An aspartate on one helix of YhbY, a ribosome assembly RNA-binding protein from Gammaproteobacteria, lay at the centre of the surface covered by a nanobody in this study. Every structure and every change in binding described here was predicted by computation, and none was observed in an experiment.

The target had the sequence: MLSNPQVRHLRSLAHHLDAMLQTGDKGLTEAVQKEISIALSAHELIKVKLNAERDERAAMTDEIVAWQQCELVQSIGKTIVLYKHNSKAPKITLPKA

The starting nanobody had the sequence: QVQLQESGGGLVQAGGSLRLSCAASGYSISRYIMGWYRQAPGKEREFVAAILRNGRTFYADSVKGRFTISRDNAKNTVYLQMNSLKPEDTAVYYCAALARSSTYPFYWGQGTQVTVSS

Co-folded model of the target and the binder:
Amino acid sequence: MLSNPQVRHLRSLAHHLDAMLQTGDKGLTEAVQKEISIALSAHELIKVKLNAERDERAAMTDEIVAWQQCELVQSIGKTIVLYKHNSKAPKITLPKA
Amino acid sequence: QVQLQESGGGLVQAGGSLRLSCAASGYSISRYIMGWYRQAPGKEREFVAAILRNGRTFYADSVKGRFTISRDNAKNTVYLQMNSLKPEDTAVYYCAALARSSTYPFYWGQGTQVTVSS
Repeated sequence: MLSNPQVRHLRSLAHHLDAMLQTGDKGLTEAVQKEISIALSAHELIKVKLNAERDERAAMTDEIVAWQQCELVQSIGKTIVLYKHNSKAPKITLPKA
Repeated sequence: QVQLQESGGGLVQAGGSLRLSCAASGYSISRYIMGWYRQAPGKEREFVAAILRNGRTFYADSVKGRFTISRDNAKNTVYLQMNSLKPEDTAVYYCAALARSSTYPFYWGQGTQVTVSS
């Protein structure tokens, strides 16, 4: 579980990120979930654009977090910021909790 | 903080059925996304099924049509009905609660072993 200082740090890092991937015409497919998993493993902190309306974006966000076992750092418009620590190949140093 | 206790695991022959239960205490499960996960020996823990606060469910493709997640808010309990079990379903099954908050913290149960013999 991320502390408030850790979330603020991740949000600061994410400020300049562009969406690394987005949902397509078929929405949140298993292929998209695999792409998200690869991106989280490689970068730990990513932006994903959800091409859907508000209620479906909320459901997609829940589904992604549950599937990936990741953290939701931020939700702005149609973009979500996700974090997942990679203990085998860490990329980001978090402040103390 | 929610505390979770799984039960209902055991040994079953291929083609058989089991029903897992996850009793929650400390907070109402209606406020969480409830999920089932599993970890086979030598593998990473993987997603199995989840039920959203509004009752919408979703499943990993490997279990669709065979497994059903459900909940009983009055009993503060989540279930996983597992039908047509296969040897590859052998794993420790974990219940989890996900708070939809700024961090989406996961609260995990202790796990229950499911073993499917051929």

Residues are numbered sequentially along each chain, without an antibody numbering scheme. The target's aspartate, Asp62, formed a salt bridge with the binder's Arg100 and a hydrogen bond with its Tyr104, both in CDR3. One turn further along the helix, Val65 and Ala66 offered a nonpolar patch to the binder's Leu98. Beyond it, the framework residues Tyr37 and Arg45 made hydrogen bonds to the target's Ala66 backbone and Gln69, respectively. Each mutant was built on and compared with the working design, the best one up to that point.

The first mutant, Arg100→Lys with Tyr104→Lys, was likely a far looser binder than the starting design. No reliable pose emerged. Both original residues had engaged the target's Asp62, and the tyrosine had also rested on Val65 and Leu72. Lysine complements an acid but lacks a ring to cover such nonpolar neighbours, although this pair could not show which mutation mattered.

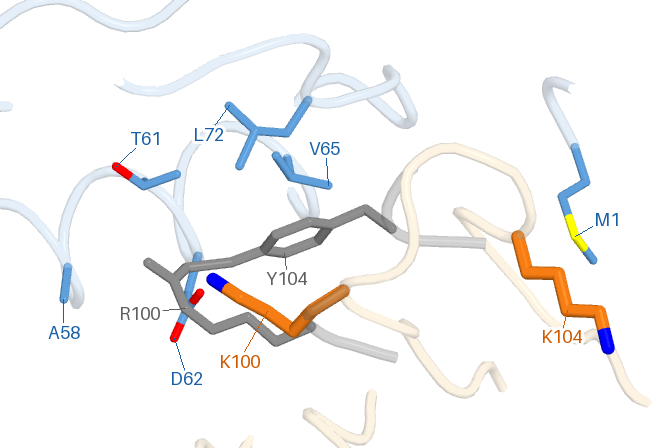
Arg100→Lys and Tyr104→Lys laid onto the earlier pose near the target's Asp62, Val65 and Leu72, with old side chains gray, new ones orange and target residues blue. Each close-up shows one of several predicted models, with close polar atoms joined by dashes; the text counts only contacts that most of the models share.

Following Arg100→Gln, the target was predicted to be bound much worse. The arginine had lain against the target's Ala58 and paired with Asp62, whereas the mutant could not be placed with confidence. Glutamine is shorter and neutral, so losing the salt bridge was a plausible cause.

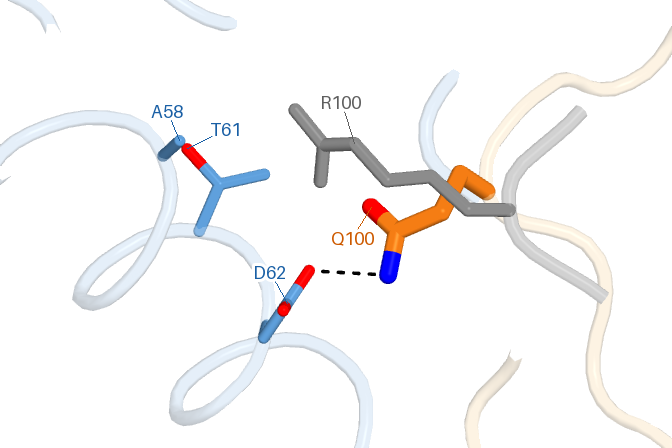
Arg100→Gln beside the target's Ala58, Thr61 and Asp62.

The sequence containing Phe58→Tyr and Thr103→Met bound far more loosely in the model. In CDR2, the new tyrosine hydrogen-bonded to the target's Gln33, kept contact with Glu63 and exchanged Ala66 for Trp67. In CDR3, the methionine reached the target's Asn4. Meanwhile the binder's Tyr104 lost Asp62, and Arg45 lost its backbone bond to Gln69, suggesting that peripheral gains had come at the expense of established contacts.

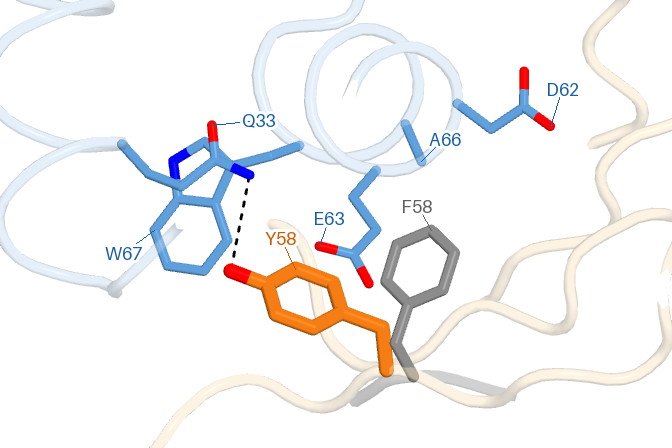
Phe58→Tyr near the target's Gln33, Glu63, Ala66 and Trp67.

Leu52→Gln with Tyr104→Lys gave what was probably a much weaker binder. Its pose was uncertain. Leu52, in CDR2, had covered the target's Ala59 and Asp62, so both mutations made a contact surface more polar. Tyr104→Lys had now appeared in two unfavourable pairs, which cast suspicion on it without isolating it.

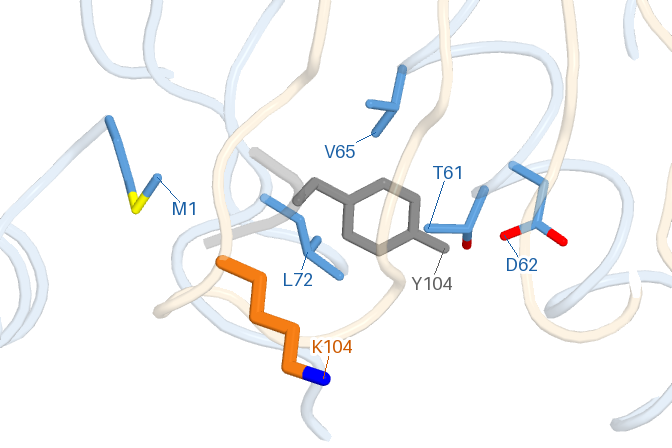
Tyr104→Lys laid onto the earlier pose, near the target's Asp62, Val65 and Leu72.

After Leu98→Ala, much poorer binding was expected. Leucine had touched the target's Val65 and Ala66, but alanine made no lasting contact. The nanobody shifted, and its Tyr37 came away from Ala66 and Gln69. A methyl group was apparently too small to keep the binder seated on this patch.

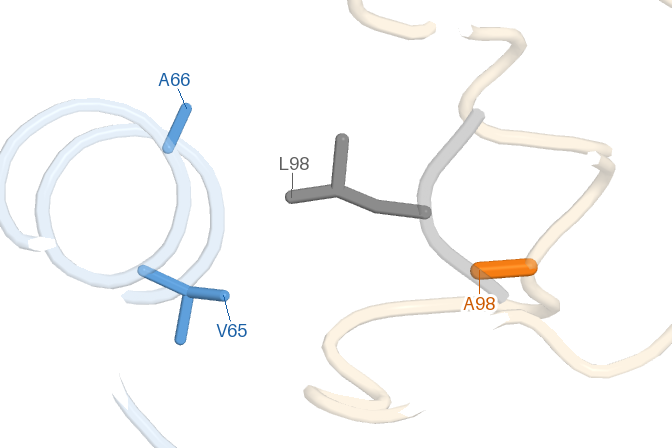
Leu98→Ala opposite the target's Val65 and Ala66.

The mutant carrying Leu98→Ile was predicted to bind more tightly, and it became the working design. Isoleucine retained the contact with the target's Ala66 but not with Val65, so the contacts alone did not explain the gain. It has the same nonpolar bulk as leucine, and branching nearer the backbone may have given a better fit.

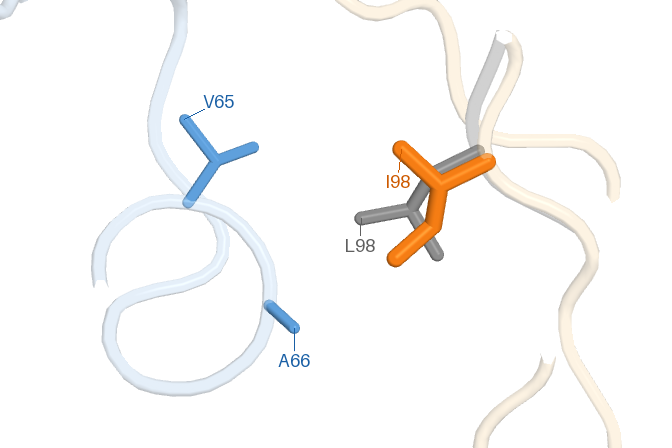
Leu98→Ile opposite the target's Val65 and Ala66.

Ser30→Thr with Arg100→Tyr was likely a far looser binder than this new working design. Position 30, in CDR1, had no persistent target contact in either form. The tyrosine gave up the salt bridge to Asp62 and instead lay on the target's Ala58, bonding to its backbone. The pose moved, breaking the framework's hydrogen bond to Ala66 and its backbone bond to Gln69.

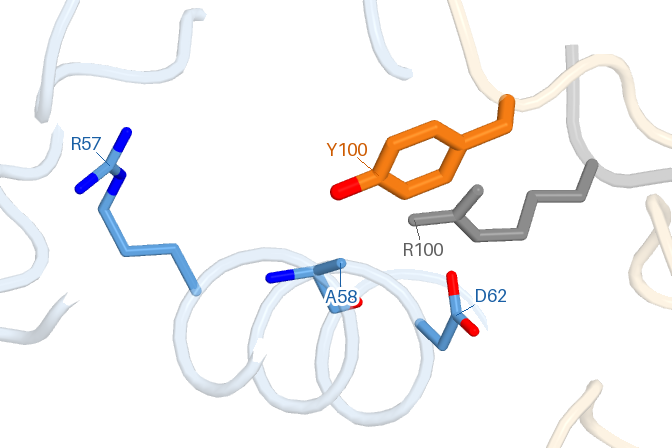
Arg100→Tyr near the target's Arg57, Ala58 and Asp62.

Following Ile33→Val, the target was predicted to be bound about as well as before, and the working design stood. Both side chains at this CDR1 position rested against the target's Asp62. Valine keeps the branched shape of isoleucine, and the missing carbon seemed dispensable here.

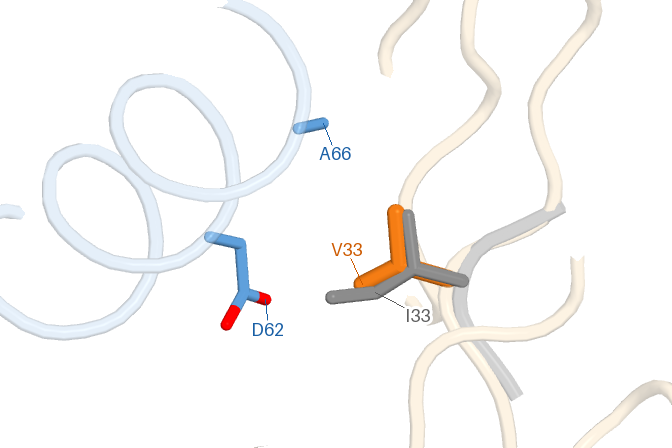
Ile33→Val beside the target's Asp62 and Ala66.

The sequence containing Ile33→Phe and Phe58→Tyr had a far lower computed affinity. It yielded no dependable pose. A ring at position 33 may have crowded the target's Asp62, or the added hydroxyl at 58 may have disturbed packing against Glu63, Ala66 and Trp67. The two possibilities could not be separated.

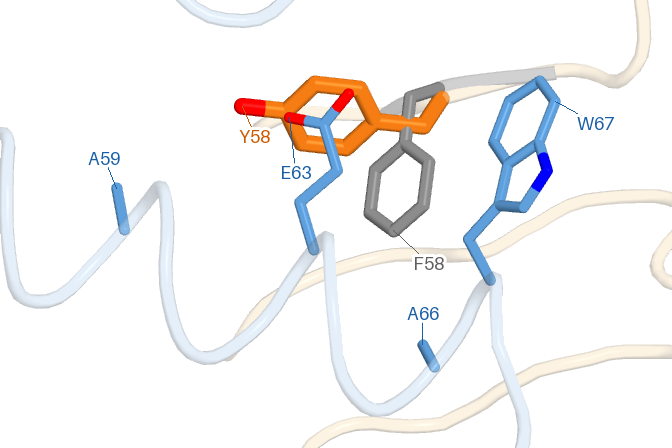
Phe58→Tyr laid onto the earlier pose, near the target's Glu63, Ala66 and Trp67.

Phe106→Leu made a binder that was probably much looser. The CDR3 phenylalanine had lain against the target's Val65 and Gln69, and with leucine the model found no convincing arrangement. Since both residues are hydrophobic, the size or flat face of the ring seemed to matter.

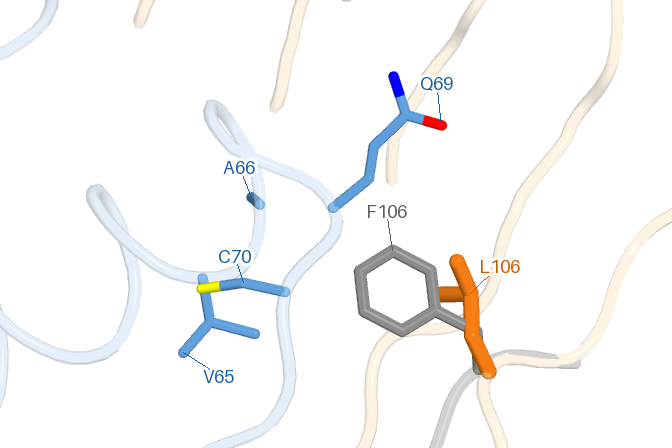
Phe106→Leu laid onto the earlier pose, near the target's Val65, Ala66 and Gln69.

With Arg100→Tyr alone, the target was expected to be bound far worse. The nanobody adopted a different pose, in which the tyrosine touched the target's Thr61, Asp62 and Leu72 and hydrogen-bonded to Asp62. This mutation was thus enough to account for the earlier loss with Ser30→Thr. A neutral hydrogen bond appeared to be a poor substitute for the ion pair.

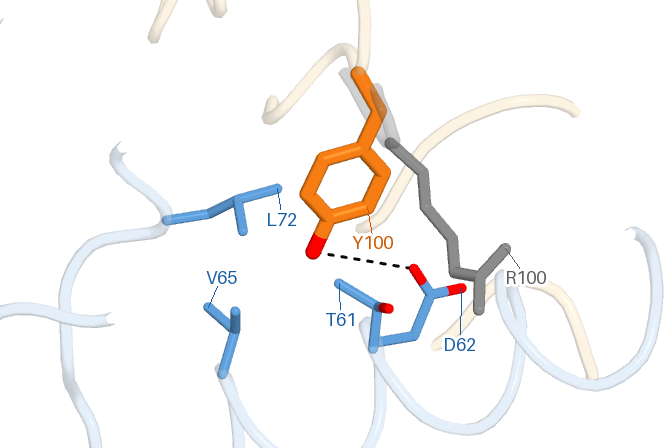
Arg100→Tyr near the target's Thr61, Asp62 and Leu72, with the old binder laid onto the new pose.

The mutant carrying Ile98→Asn and Ser101→Thr bound much more loosely by prediction. Asparagine left the target's Ala66 and only grazed Val65, while threonine lost the serine's faint contact with Leu72. The pose slipped and Tyr37 released Ala66, as with Leu98→Ala. That resemblance pointed to position 98, where a polar amide would suit the nonpolar patch poorly.

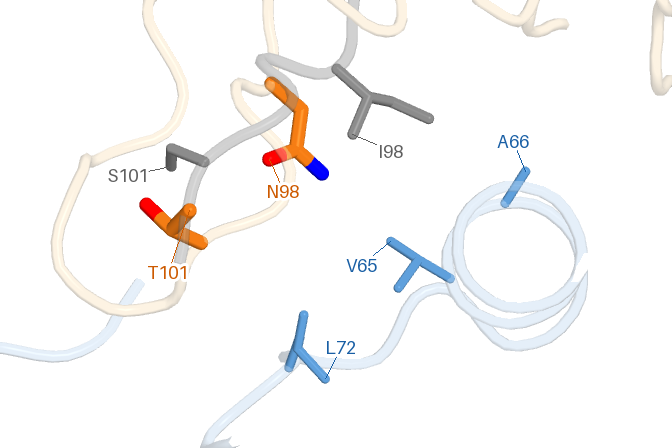
Ile98→Asn and Ser101→Thr near the target's Val65, Ala66 and Leu72.

Ile29→Val with Pro105→Arg was likely a tighter binder, and both mutations were carried forward. Position 29 in CDR1 stayed clear of the target, and the arginine in CDR3 touched the target's Met1 as proline had. The binder's Phe47 lost contact with Ala66. These contacts did not explain the improvement, though replacing proline may have relaxed the loop.

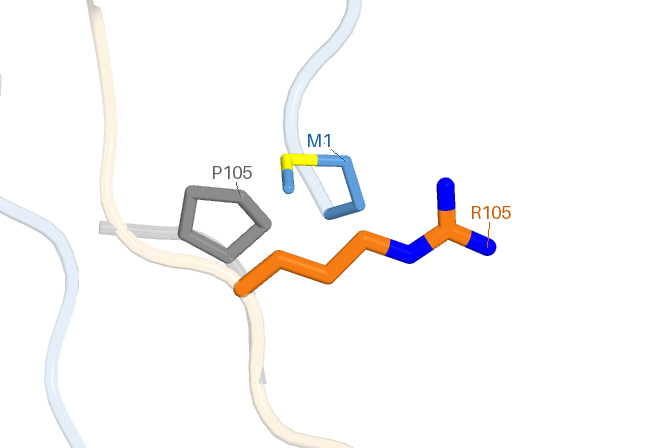
Pro105→Arg beside the target's Met1.

Following Phe58→Val, predicted binding remained level with the working design, which was kept. Valine touched the target's Glu63 and Trp67, and the binder's Phe47 took up the Ala66 contact that position 58 had left. With that neighbour compensating, an aromatic ring seemed unnecessary here.

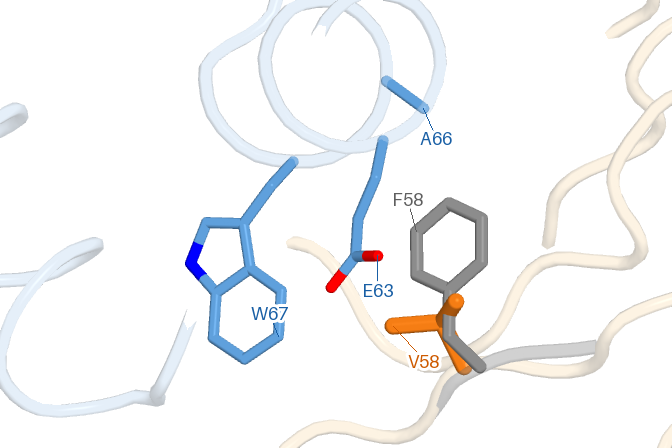
Phe58→Val near the target's Glu63, Ala66 and Trp67.

The sequence containing Ile33→Val and Phe58→Asn was computed to bind far more loosely. Valine still touched the target's Asp62, asparagine hydrogen-bonded to Glu63, and Phe47 again took over Ala66. The contacts offered little reason for so large a loss. Ile33→Val had been neutral in an earlier background, but trimming both side chains may have removed too much nonpolar surface.

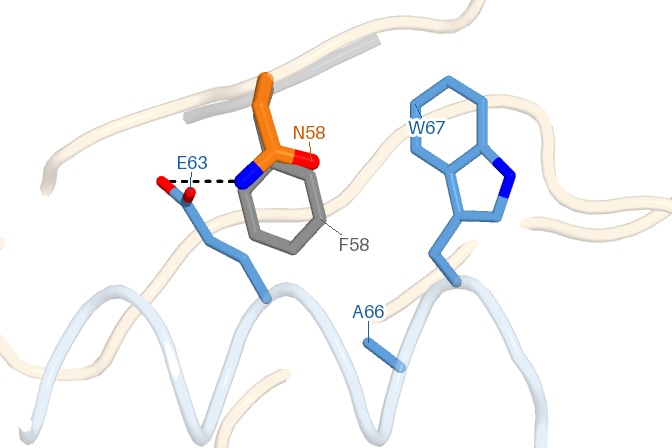
Phe58→Asn near the target's Glu63, Ala66 and Trp67.

Tyr59→Phe gave a binder likely on par with the working design, and it was not adopted. Either ring at this CDR2 position merely brushed the target's Trp67, so the hydroxyl probably contributed little. The binder's Arg100 and Tyr104 gained bonds to the target's backbone, without evident benefit.

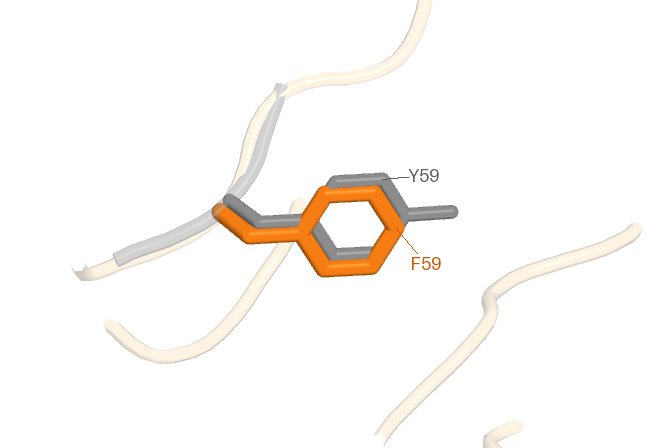
Tyr59→Phe, with no target residue close enough to be drawn.

After Phe58→Asn with Arg100→Lys, the target was expected to be bound about equally well, and the working design stayed in place. Lysine preserved the salt bridge to the target's Asp62, while asparagine touched Glu63 and left Ala66 to the binder's Phe47. Each mutation had previously belonged to a much weaker pair, so its effect evidently depended on its partner or background. At position 100, positive charge seemed to count for more than arginine itself.

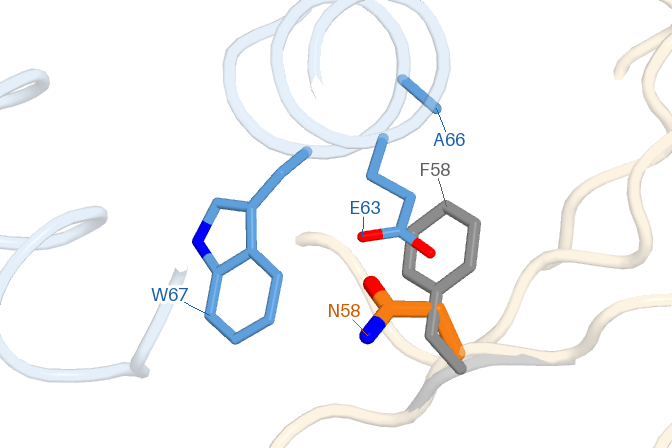
Phe58→Asn beside the target's Glu63, Ala66 and Trp67.

The mutant carrying Asn54→Ile and Thr103→Gln was predicted to bind more tightly, and it became the working design. In CDR2, isoleucine came lightly against the target's Ala59, where asparagine had made no steady contact. Threonine had only skimmed the target's Met1 and Leu72, but the longer glutamine lay against Leu2 and hydrogen-bonded to its backbone. That bond was a plausible source of the gain, although neither mutation was tested alone.

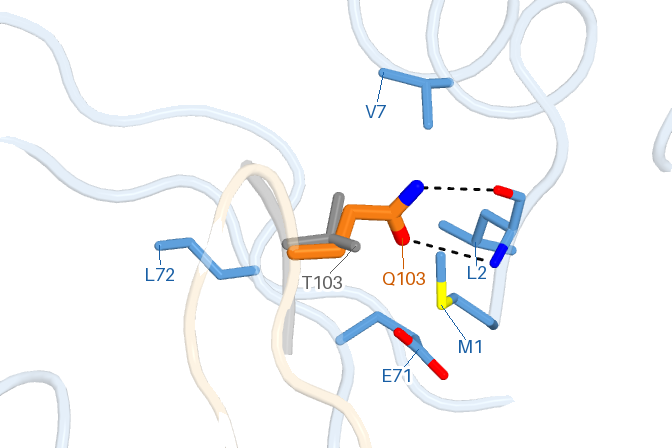
Thr103→Gln near the target's Met1, Leu2, Val7, Glu71 and Leu72.

This design was the best overall, combining Ile29→Val, Asn54→Ile, Leu98→Ile, Thr103→Gln and Pro105→Arg. Its predicted binding was far better than that of the starting nanobody, and its interface was modelled with confidence.

Its sequence was: QVQLQESGGGLVQAGGSLRLSCAASGYSVSRYIMGWYRQAPGKEREFVAAILRIGRTFYADSVKGRFTISRDNAKNTVYLQMNSLKPEDTAVYYCAAIARSSQYRFYWGQGTQVTVSS

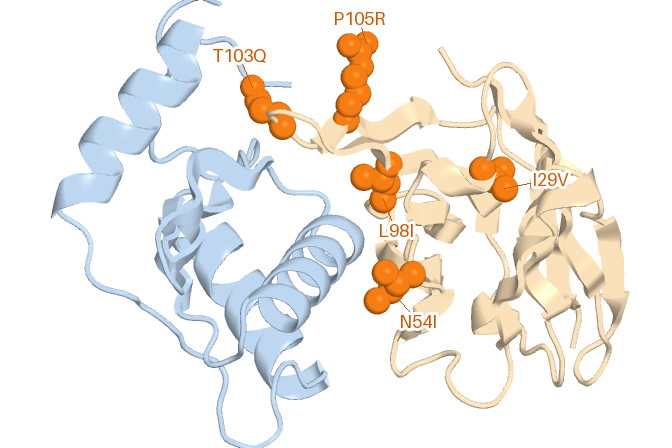
The final complex, with the target pale blue, the binder pale orange and the side chains that differ from the start shown as orange spheres.

The predictions favoured a binder that met the target's Asp62 with a positive side chain at position 100 and covered the Val65 and Ala66 patch with nonpolar bulk. Isoleucine served best among the residues tried at 98, and phenylalanine was preferred to leucine at 106. Tyr104 bridged the acidic and nonpolar regions, while framework Tyr37 and Arg45 held Ala66 and Gln69. In the final model, the binder's Arg53, Arg56 and Lys64 also paired with the target's Asp62, Glu56 and Glu30, respectively, though none of these positions was varied.

At the margins, the predictions favoured glutamine at 103, reaching the target's Leu2 backbone, together with isoleucine at 54, and arginine at 105 together with valine at 29. Positions 33 and 58 each accepted a smaller residue, but not in the one mutant that trimmed both. The changes to avoid were a neutral residue at 100, a small or polar one at 98, and loss of the ring at 106. Lysine at 104 and tyrosine at 58 were also suspect, although they were only ever tried in pairs.